Designing a minibinder against a Eubacterium phosphoesterase

This site on a Eubacterium phosphoesterase mixes greasy surface with charge. Its loops present leucine, methionine and phenylalanine side chains along with an arginine, while a helical stretch adds glutamates and a lysine. A binder has to cover the nonpolar parts without leaving charged groups buried and unpaired.

Target sequence: MKKVIIISDSHGNLDNVRKIVEKEKNYDMVIHLGDLIGQDDLLKEICKCEIKCVRGNCDLMSENPLFDVVEVEKNKIFITHGHCFGVNFGVEKLCYAAEEEGCKIAMYGHTHYPANSVYGGIIVVNPGSVSQPRQLNHKPTYGILTVDDSGKLDVRIQYV

Starting binder, a helical design of 84 residues: MTYEERLKLIILRIAGDSLLMGFSIDTAKDRIISRLRNKLGLSEERIQELLKKYKKEIEEIYEEYENSGLSLSQIARKLIKRLQ

Here is the predicted structure of the unmutated complex.
């Protein structure tokens, strides 16, 4: 079984990431979906595992890509911050891009609103913001993806 | 990478992102000015020098992709390769 922690929109504050890694303990990878604001080295220090990052709209100095395709067991995952795929207006463009890249899972950030849904056969996930949530309850969130040996997956959103 | 090389990449990435978002080249230039001033603290004189210096490359990004018929992911992949 593989366990992936999904975080986004930390905006210069990784304090809650420290709480997440202490709470979850055993995980194989961390995905950060952007607006990391140059804290790449600190994120590596905290997580101590394989990390996949994409750049957000606030990541001017980043060397991270605009999007990437990550494979976990038998699942291809399209990851992007989403600012270039219109995610403020819906997930249609995001899911079209994910499908075009051969992915059945798309992960995005940018909105600071957690989401876990399906669009056109694509599982669509936003972990929300780990530091600056915008949904009504204002509780920071993150996501957990688990994939068993057969490639069966589970995705859930957690409060920090 | 030198500081000047980094500034070039920032400018062209803002242009590329602006194109992907459906913004005009004029809006992309406004966004570049705003980001260089507000996030990097550059003077107006320095910003205008950089815009003049990279004008042709900004225009080339728009000329090549704006009406290309390519999908957003296709354009994004080409921009990633172009702006390593």
């Amino acid at each position: 079984m593989k366990k992936v922690i999904i975080i986004s929109d930390s905006h210069g504050n990784l304090d809650n990431v420290r709480k997440i890694v202490e709470k979850e303990k055993n995980y194989d990878m961390v995905i950060h979906l952007g607006d990391l604001i140059g804290q790449d080295d600190l994120l590596k220090e905290i997580c101590k595992c394989e990390i996949k990052c994409v750049r957000g709209n606030c990541d001017l100095m980043s060397e991270n890509p605009l999007f990437d395709v990550v494979e976990v067991e038998k699942n291809k995952i399209f990851i992007t911050h989403g600012h270039c795929f219109g995610v403020n207006f819906g997930v249609e463009k995001l899911c079209y891009a994910a499908e075009e890249e051969g992915c059945k899972i798309a992960m995005y950030g940018h909105t600071h609103y957690p989401a876990n849904s399906v669009y056109g056969g694509i599982i669509v996930v936003n972990p929300g913001s780990v530091s600056q949530p915008r949904q009504l309850n204002h509780k920071p969130t993150y996501g957990i993806l688990t994939v068993d040996d057969s490639g069966k997956l589970d995705v859930r959103i957690q409060y920090v | 990478m030198t500081y000047e090389e980094r500034l070039k990449l920032i400018i062209l990435r803002i242009a590329g992102d602006s194109l992907l978002m459906g913004f005009s080249i004029d809006t992309a230039k406004d966004r570049i000015i705003s980001r260089l001033r507000n996030k990097l603290g550059l003077s107006e004189e320095r910003i205008q020098e950089l815009l003049k210096k990279y004008k042709k490359e900004i225009e080339e990004i728009y000329e090549e992709y704006e009406n290309s018929g390519l999908s957003l992911s296709q354009i994004a992949r080409k921009l990633i390769k172009r702006l390593q």

All structures and binding outcomes here are computed predictions, and none has been measured. Each candidate adds mutations to the incumbent, the best binder so far, and they carry forward only if it becomes the new incumbent.

1. Tyr3Glu + Ile14Val + Leu20Met + Ser73Thr is predicted to bind more tightly than the starting binder and becomes the incumbent. In helix 4, Thr73 keeps serine's hydrogen bond to target Glu100 and contact with target Ala97, and with its extra methyl group also meets target Phe67, Phe78 and Phe85. In helix 1, Met20 retains target Cys84 and adds target Leu66. Positions 3 and 14 contribute little or no contact. Better nonpolar coverage may explain the gain, though no mutation is tested alone.

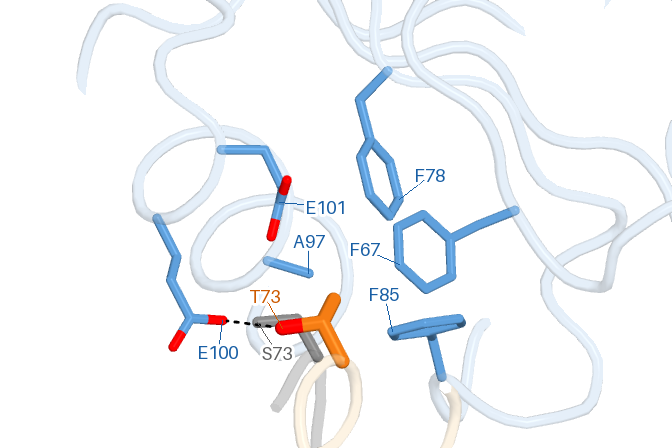
Ser73Thr, with the old side chain gray, the new one orange, and target residues including Phe67, Phe78, Phe85 and Glu100 blue. Each close-up shows one of several predicted models, with close polar atoms joined by dashes; only those that persist from model to model count as bonds in the text.

2. Val14Ile + Leu72Lys underperforms the incumbent in silico. Binder Leu72, in helix 4, lies against target Phe85 and Lys93. Lysine keeps the former, loses the latter and hydrogen-bonds to the target's Cys84 backbone. A positive charge near the target's lysine may be unfavorable, but binder position 14 also loses its faint contact with target Leu60.

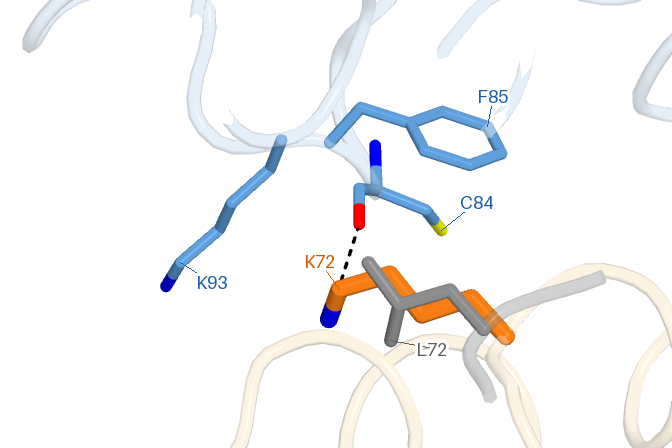
Leu72Lys beside target Cys84, Phe85 and Lys93.

3. Arg35Glu + Ile80Asp outperforms the incumbent in silico and replaces it. Where Ile80 in helix 4 has no lasting contact, aspartate forms a salt bridge with target Arg55 and a hydrogen bond to the target's Leu66 backbone. Position 35, in helix 2, rests against target Leu60 before and after. Both mutations make the binder more negative, which may suit the target's arginine, and their contributions cannot be separated.

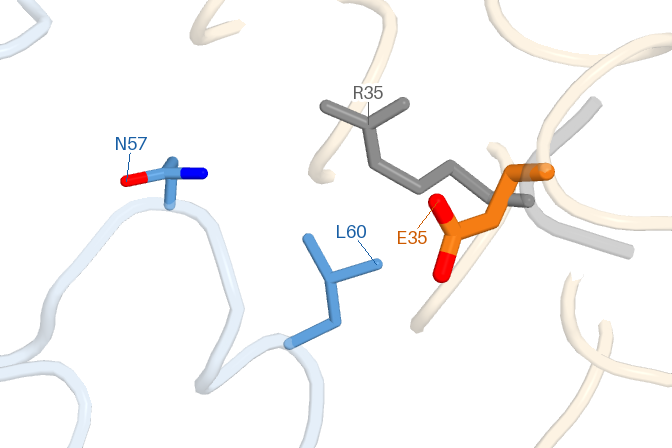
Arg35Glu with target Asn57 and Leu60.

4. Arg6Phe + Arg13Met is predicted to bind more weakly and is dropped. In helix 1, either residue at position 6 touches target Met61. Binder Met13 removes a positive charge close to target Arg55, but gives up arginine's hydrogen bonds to the backbone of target Leu60 and Ser62. Those bonds may be worth more than the relief from repulsion.

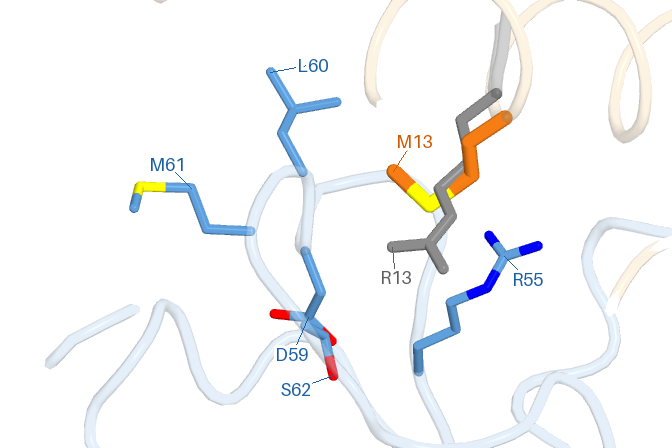
Arg13Met near target Arg55, Leu60 and Ser62.

5. Leu9Ile + Ser71Thr performs about the same in silico, so the incumbent stays. Both mutations are conservative: position 9 in helix 1 still touches target Met61, and the hydroxyl at binder loop position 71 still hydrogen-bonds to target Glu100.

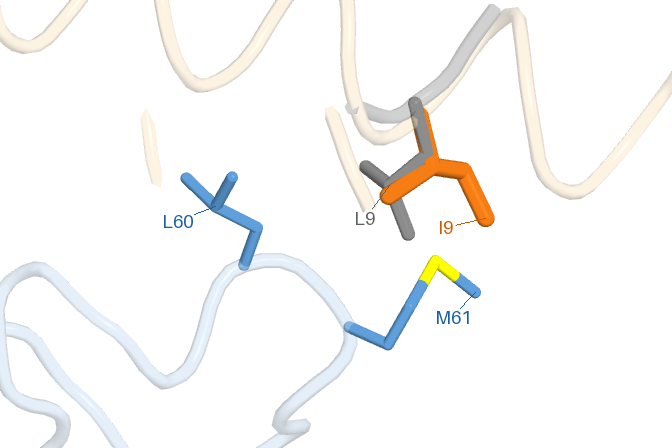
Leu9Ile next to target Leu60 and Met61.

6. Arg6Lys + Met20Leu leaves predicted binding essentially unchanged and is not adopted. Binder Lys6 meets target Met61 as arginine does. Binder Leu20 keeps target Cys84 but loses target Leu66, suggesting that methionine's longer reach matters little.

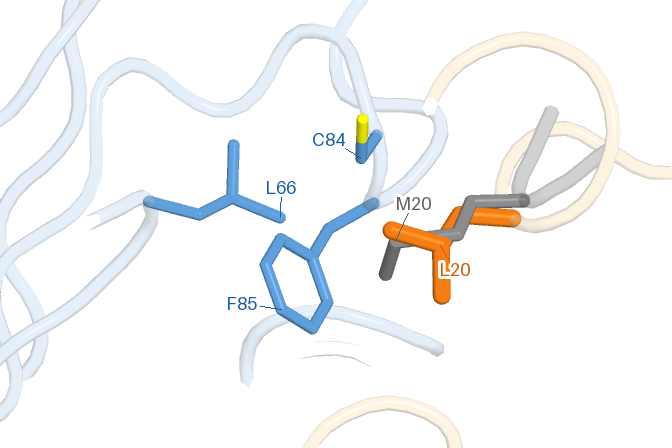
Met20Leu with target Leu66, Cys84 and Phe85.

7. Arg13Tyr + Val14Ile + Asp17Ser + Thr73Met is predicted to bind far more weakly than the incumbent. Asp17, in helix 1, forms a salt bridge with target Arg55 and a hydrogen bond to target His83, whereas the shorter, neutral serine only grazes the surface. Binder Tyr13 trades backbone bonds at target Leu60 and Ser62 for bonds to target Gly56 and His83. Binder Met73 stays among the phenylalanines but loses threonine's hydrogen bonds to target Glu100 and Glu101, while binder Ile14 keeps contact with target Leu60. Disrupted polar pairing on both helices is a plausible cause, though no single mutation can be blamed.

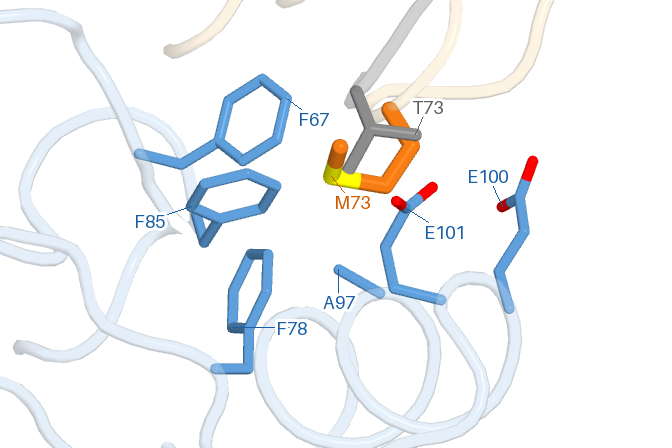
Thr73Met among target Phe67, Phe78, Phe85, Glu100 and Glu101.

8. Met21Glu + Leu83Phe is predicted to bind more tightly and becomes the incumbent. Glu21, in helix 1, lies against target His83 just as methionine does, and binder position 83, in helix 4, has no persistent contact either way. Elsewhere, binder Asp17 settles against target His83 and binder Asp80 against target Pro65, while binder Met20 loses target Leu66. These small shifts do not clearly explain the gain.

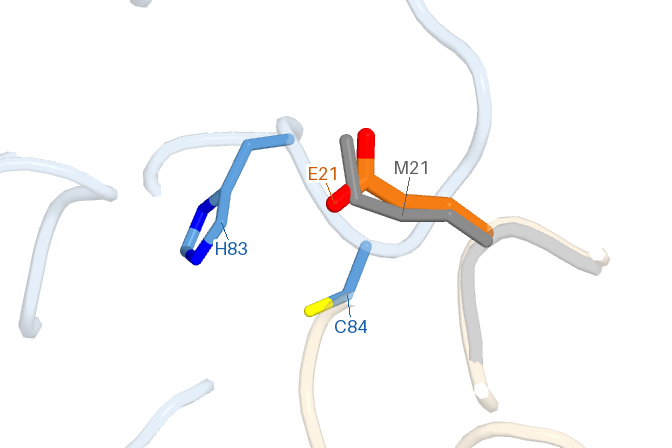
Met21Glu beside target His83 and Cys84.

9. Arg13Lys + Phe23Glu roughly ties in silico, and the incumbent stands. Binder Lys13 preserves the backbone hydrogen bonds to target Leu60 and Ser62, consistent with a long hydrogen-bond donor being useful here. Binder loop position 23 stays off the interface.

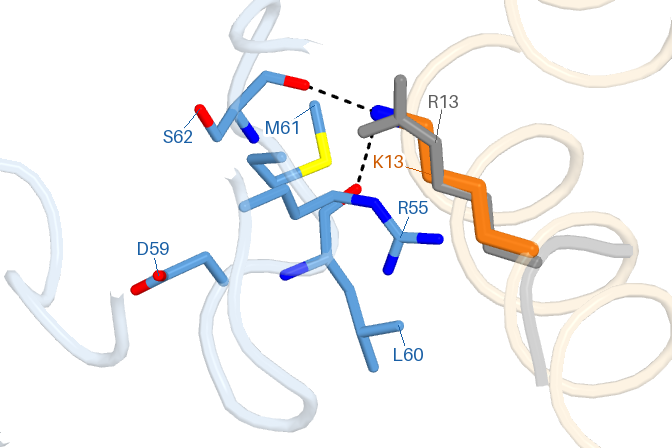
Arg13Lys near target Arg55, Leu60 and Ser62.

10. Glu21His + Gln84Leu underperforms in silico and is set aside. Binder His21 only brushes target His83 and Lys93, where glutamate sits steadily against the former. Leu84, at the binder's C-terminus, gains contact with target Glu63. The cost could come from the looser fit or from placing leucine beside a charge.

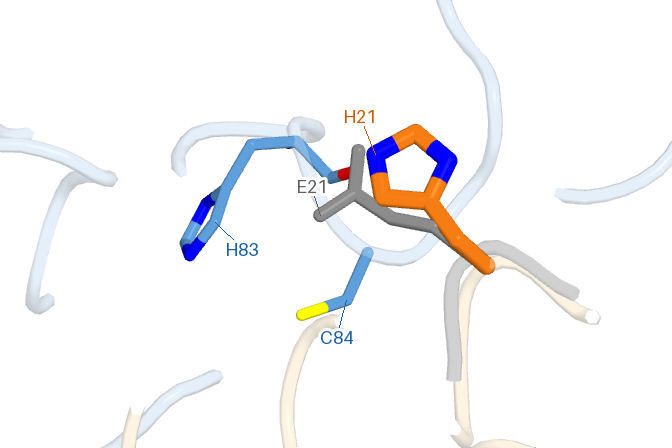
Glu21His with target His83 and Cys84.

11. With Glu21Leu + Glu35Leu, the candidate is predicted to bind more weakly than the incumbent. Binder position 21 shifts from target His83 to target Cys84, and binder Asp17 fits less closely against that histidine. Binder Leu35 still touches target Leu60. Either the shift or the loss of negative charge may be responsible.

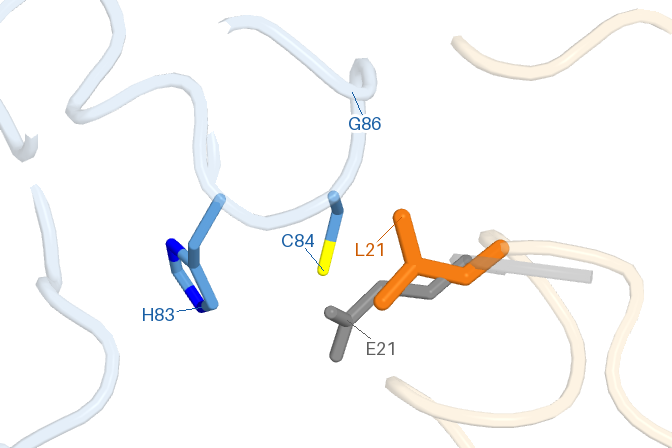
Glu21Leu beside target His83, Cys84 and Gly86.

12. Glu21Gln + Thr73Arg comes out about level in silico and is not carried forward. Binder Gln21 stays with target His83 through a backbone hydrogen bond. Binder Arg73 gains salt bridges to target Glu100 and Glu101 but leaves target Phe78, Phe85 and Ala97, so charge pairing may offset lost nonpolar contact.

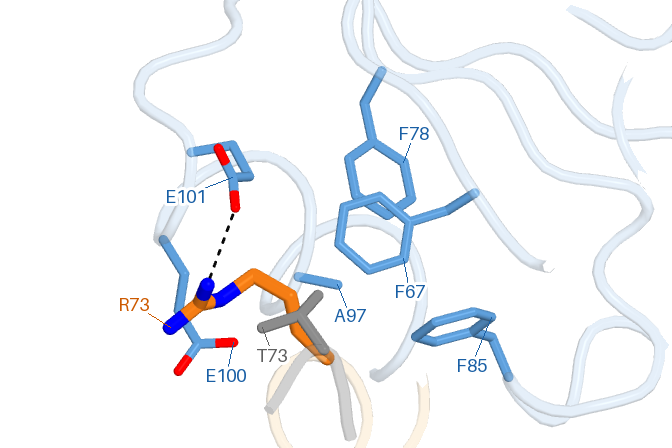
Thr73Arg among target Phe67, Phe78, Phe85, Glu100 and Glu101.

13. Met20Glu + Asp80Tyr underperforms the incumbent in silico. Binder Tyr80 keeps target Pro65 but loses target Leu66, bonding instead to the target's Glu63 backbone. Binder Glu20 still touches target Cys84, bringing charge to a largely nonpolar contact. Binder Leu72 and Thr73 also lose target Lys93 and Ala97 respectively, hinting that helix 4 sits less well.

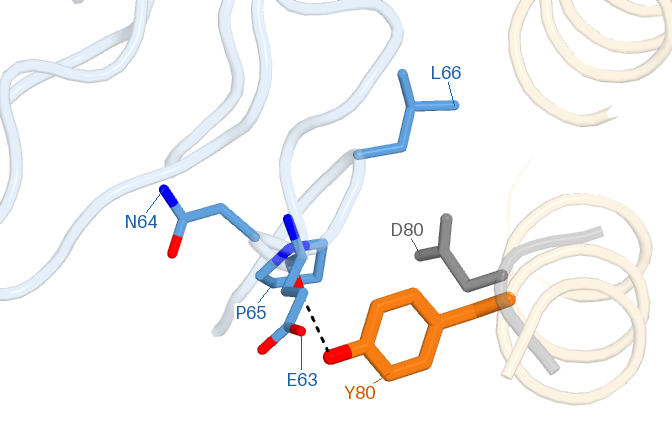
Asp80Tyr along target Glu63, Asn64, Pro65 and Leu66.

14. Glu35Thr + Asp80Thr is predicted to bind more weakly, leaving the incumbent in place. Binder Thr35 still meets target Leu60, but binder Thr80 loses aspartate's hold on target Pro65 and Leu66, including the backbone hydrogen bond. Binder Arg13 and Val14 also come away from target Leu60. This fits a role for aspartate, although both mutations remove negative charge.

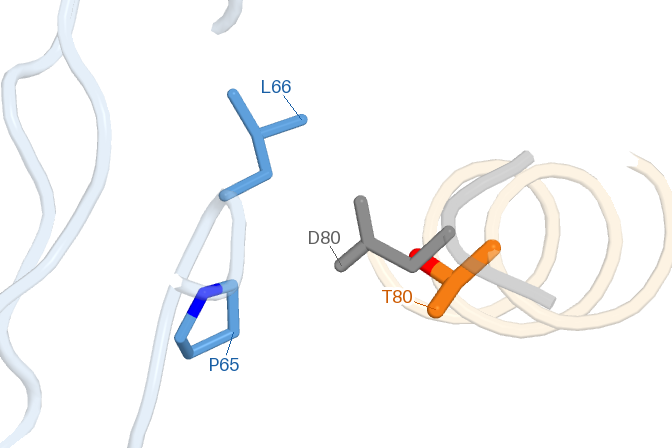
Asp80Thr next to target Pro65 and Leu66.

15. Glu21Asp + Leu72Tyr underperforms in silico and is not kept. The shorter binder Asp21 leaves target His83 and bonds to the target's Gly86 backbone. Binder Tyr72 keeps leucine's partners, target Phe85 and Lys93, but its neighbor Thr73 loses that phenylalanine. Reduced reach or crowding by the new ring could each account for the result.

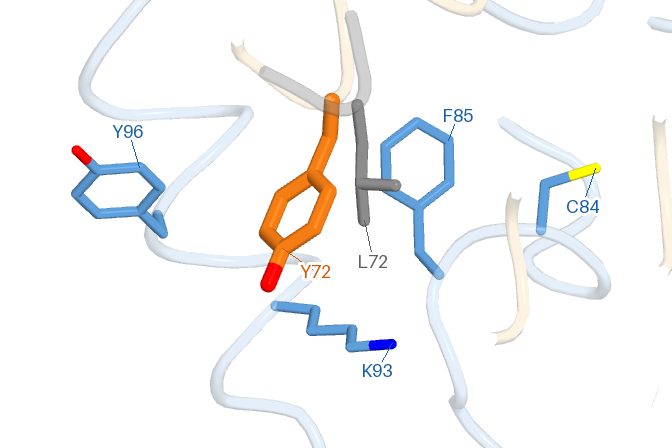
Leu72Tyr with target Cys84, Phe85, Lys93 and Tyr96.

The best design overall is candidate 8, which carries Tyr3Glu + Ile14Val + Leu20Met + Met21Glu + Arg35Glu + Ser73Thr + Ile80Asp + Leu83Phe. It is predicted to bind far more tightly than the starting binder, and its interface is modelled with confidence.

Final sequence: MTEEERLKLIILRVAGDSLMEGFSIDTAKDRIISELRNKLGLSEERIQELLKKYKKEIEEIYEEYENSGLSLTQIARKLDKRFQ

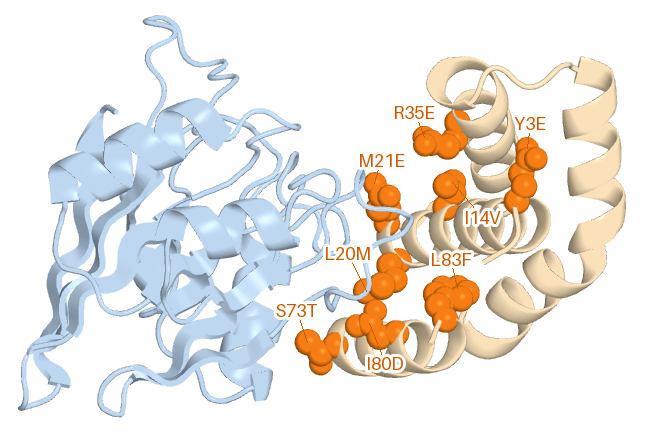
The whole final complex, with the target pale blue, the binder pale orange and side chains that differ from the start as orange spheres.

The predictions favor an interface carried by binder helices 1 and 4, though each positional preference is an inference from grouped mutations. On helix 1, Arg6, Leu9, Ile10 and Val14 cover the patch formed by target Leu60 and Met61. Binder position 13 suits arginine or lysine, which bond to that loop's backbone, and binder Asp17 pairs with target Arg55 and His83. Binder position 20 accepts methionine or leucine against target Cys84, and position 21 suits glutamate or glutamine, polar side chains that reach target His83.

On helix 4, the predictions favor Leu72 against target Phe85 and Lys93, and Thr73 between the target's phenylalanines and glutamates, with arginine tolerated there. Binder Arg77 pairs with target Glu101. Binder Asp80 holds the target's Leu66 backbone, although its salt bridge to target Arg55 is absent from the final model. The changes to avoid are those seen in candidates with weaker predicted binding: losing the backbone bonds made from binder position 13, replacing aspartate at 17 or 80, neutralizing Glu35, putting charge at 20 or 72, placing tyrosine at 72, and using histidine, leucine or aspartate at 21.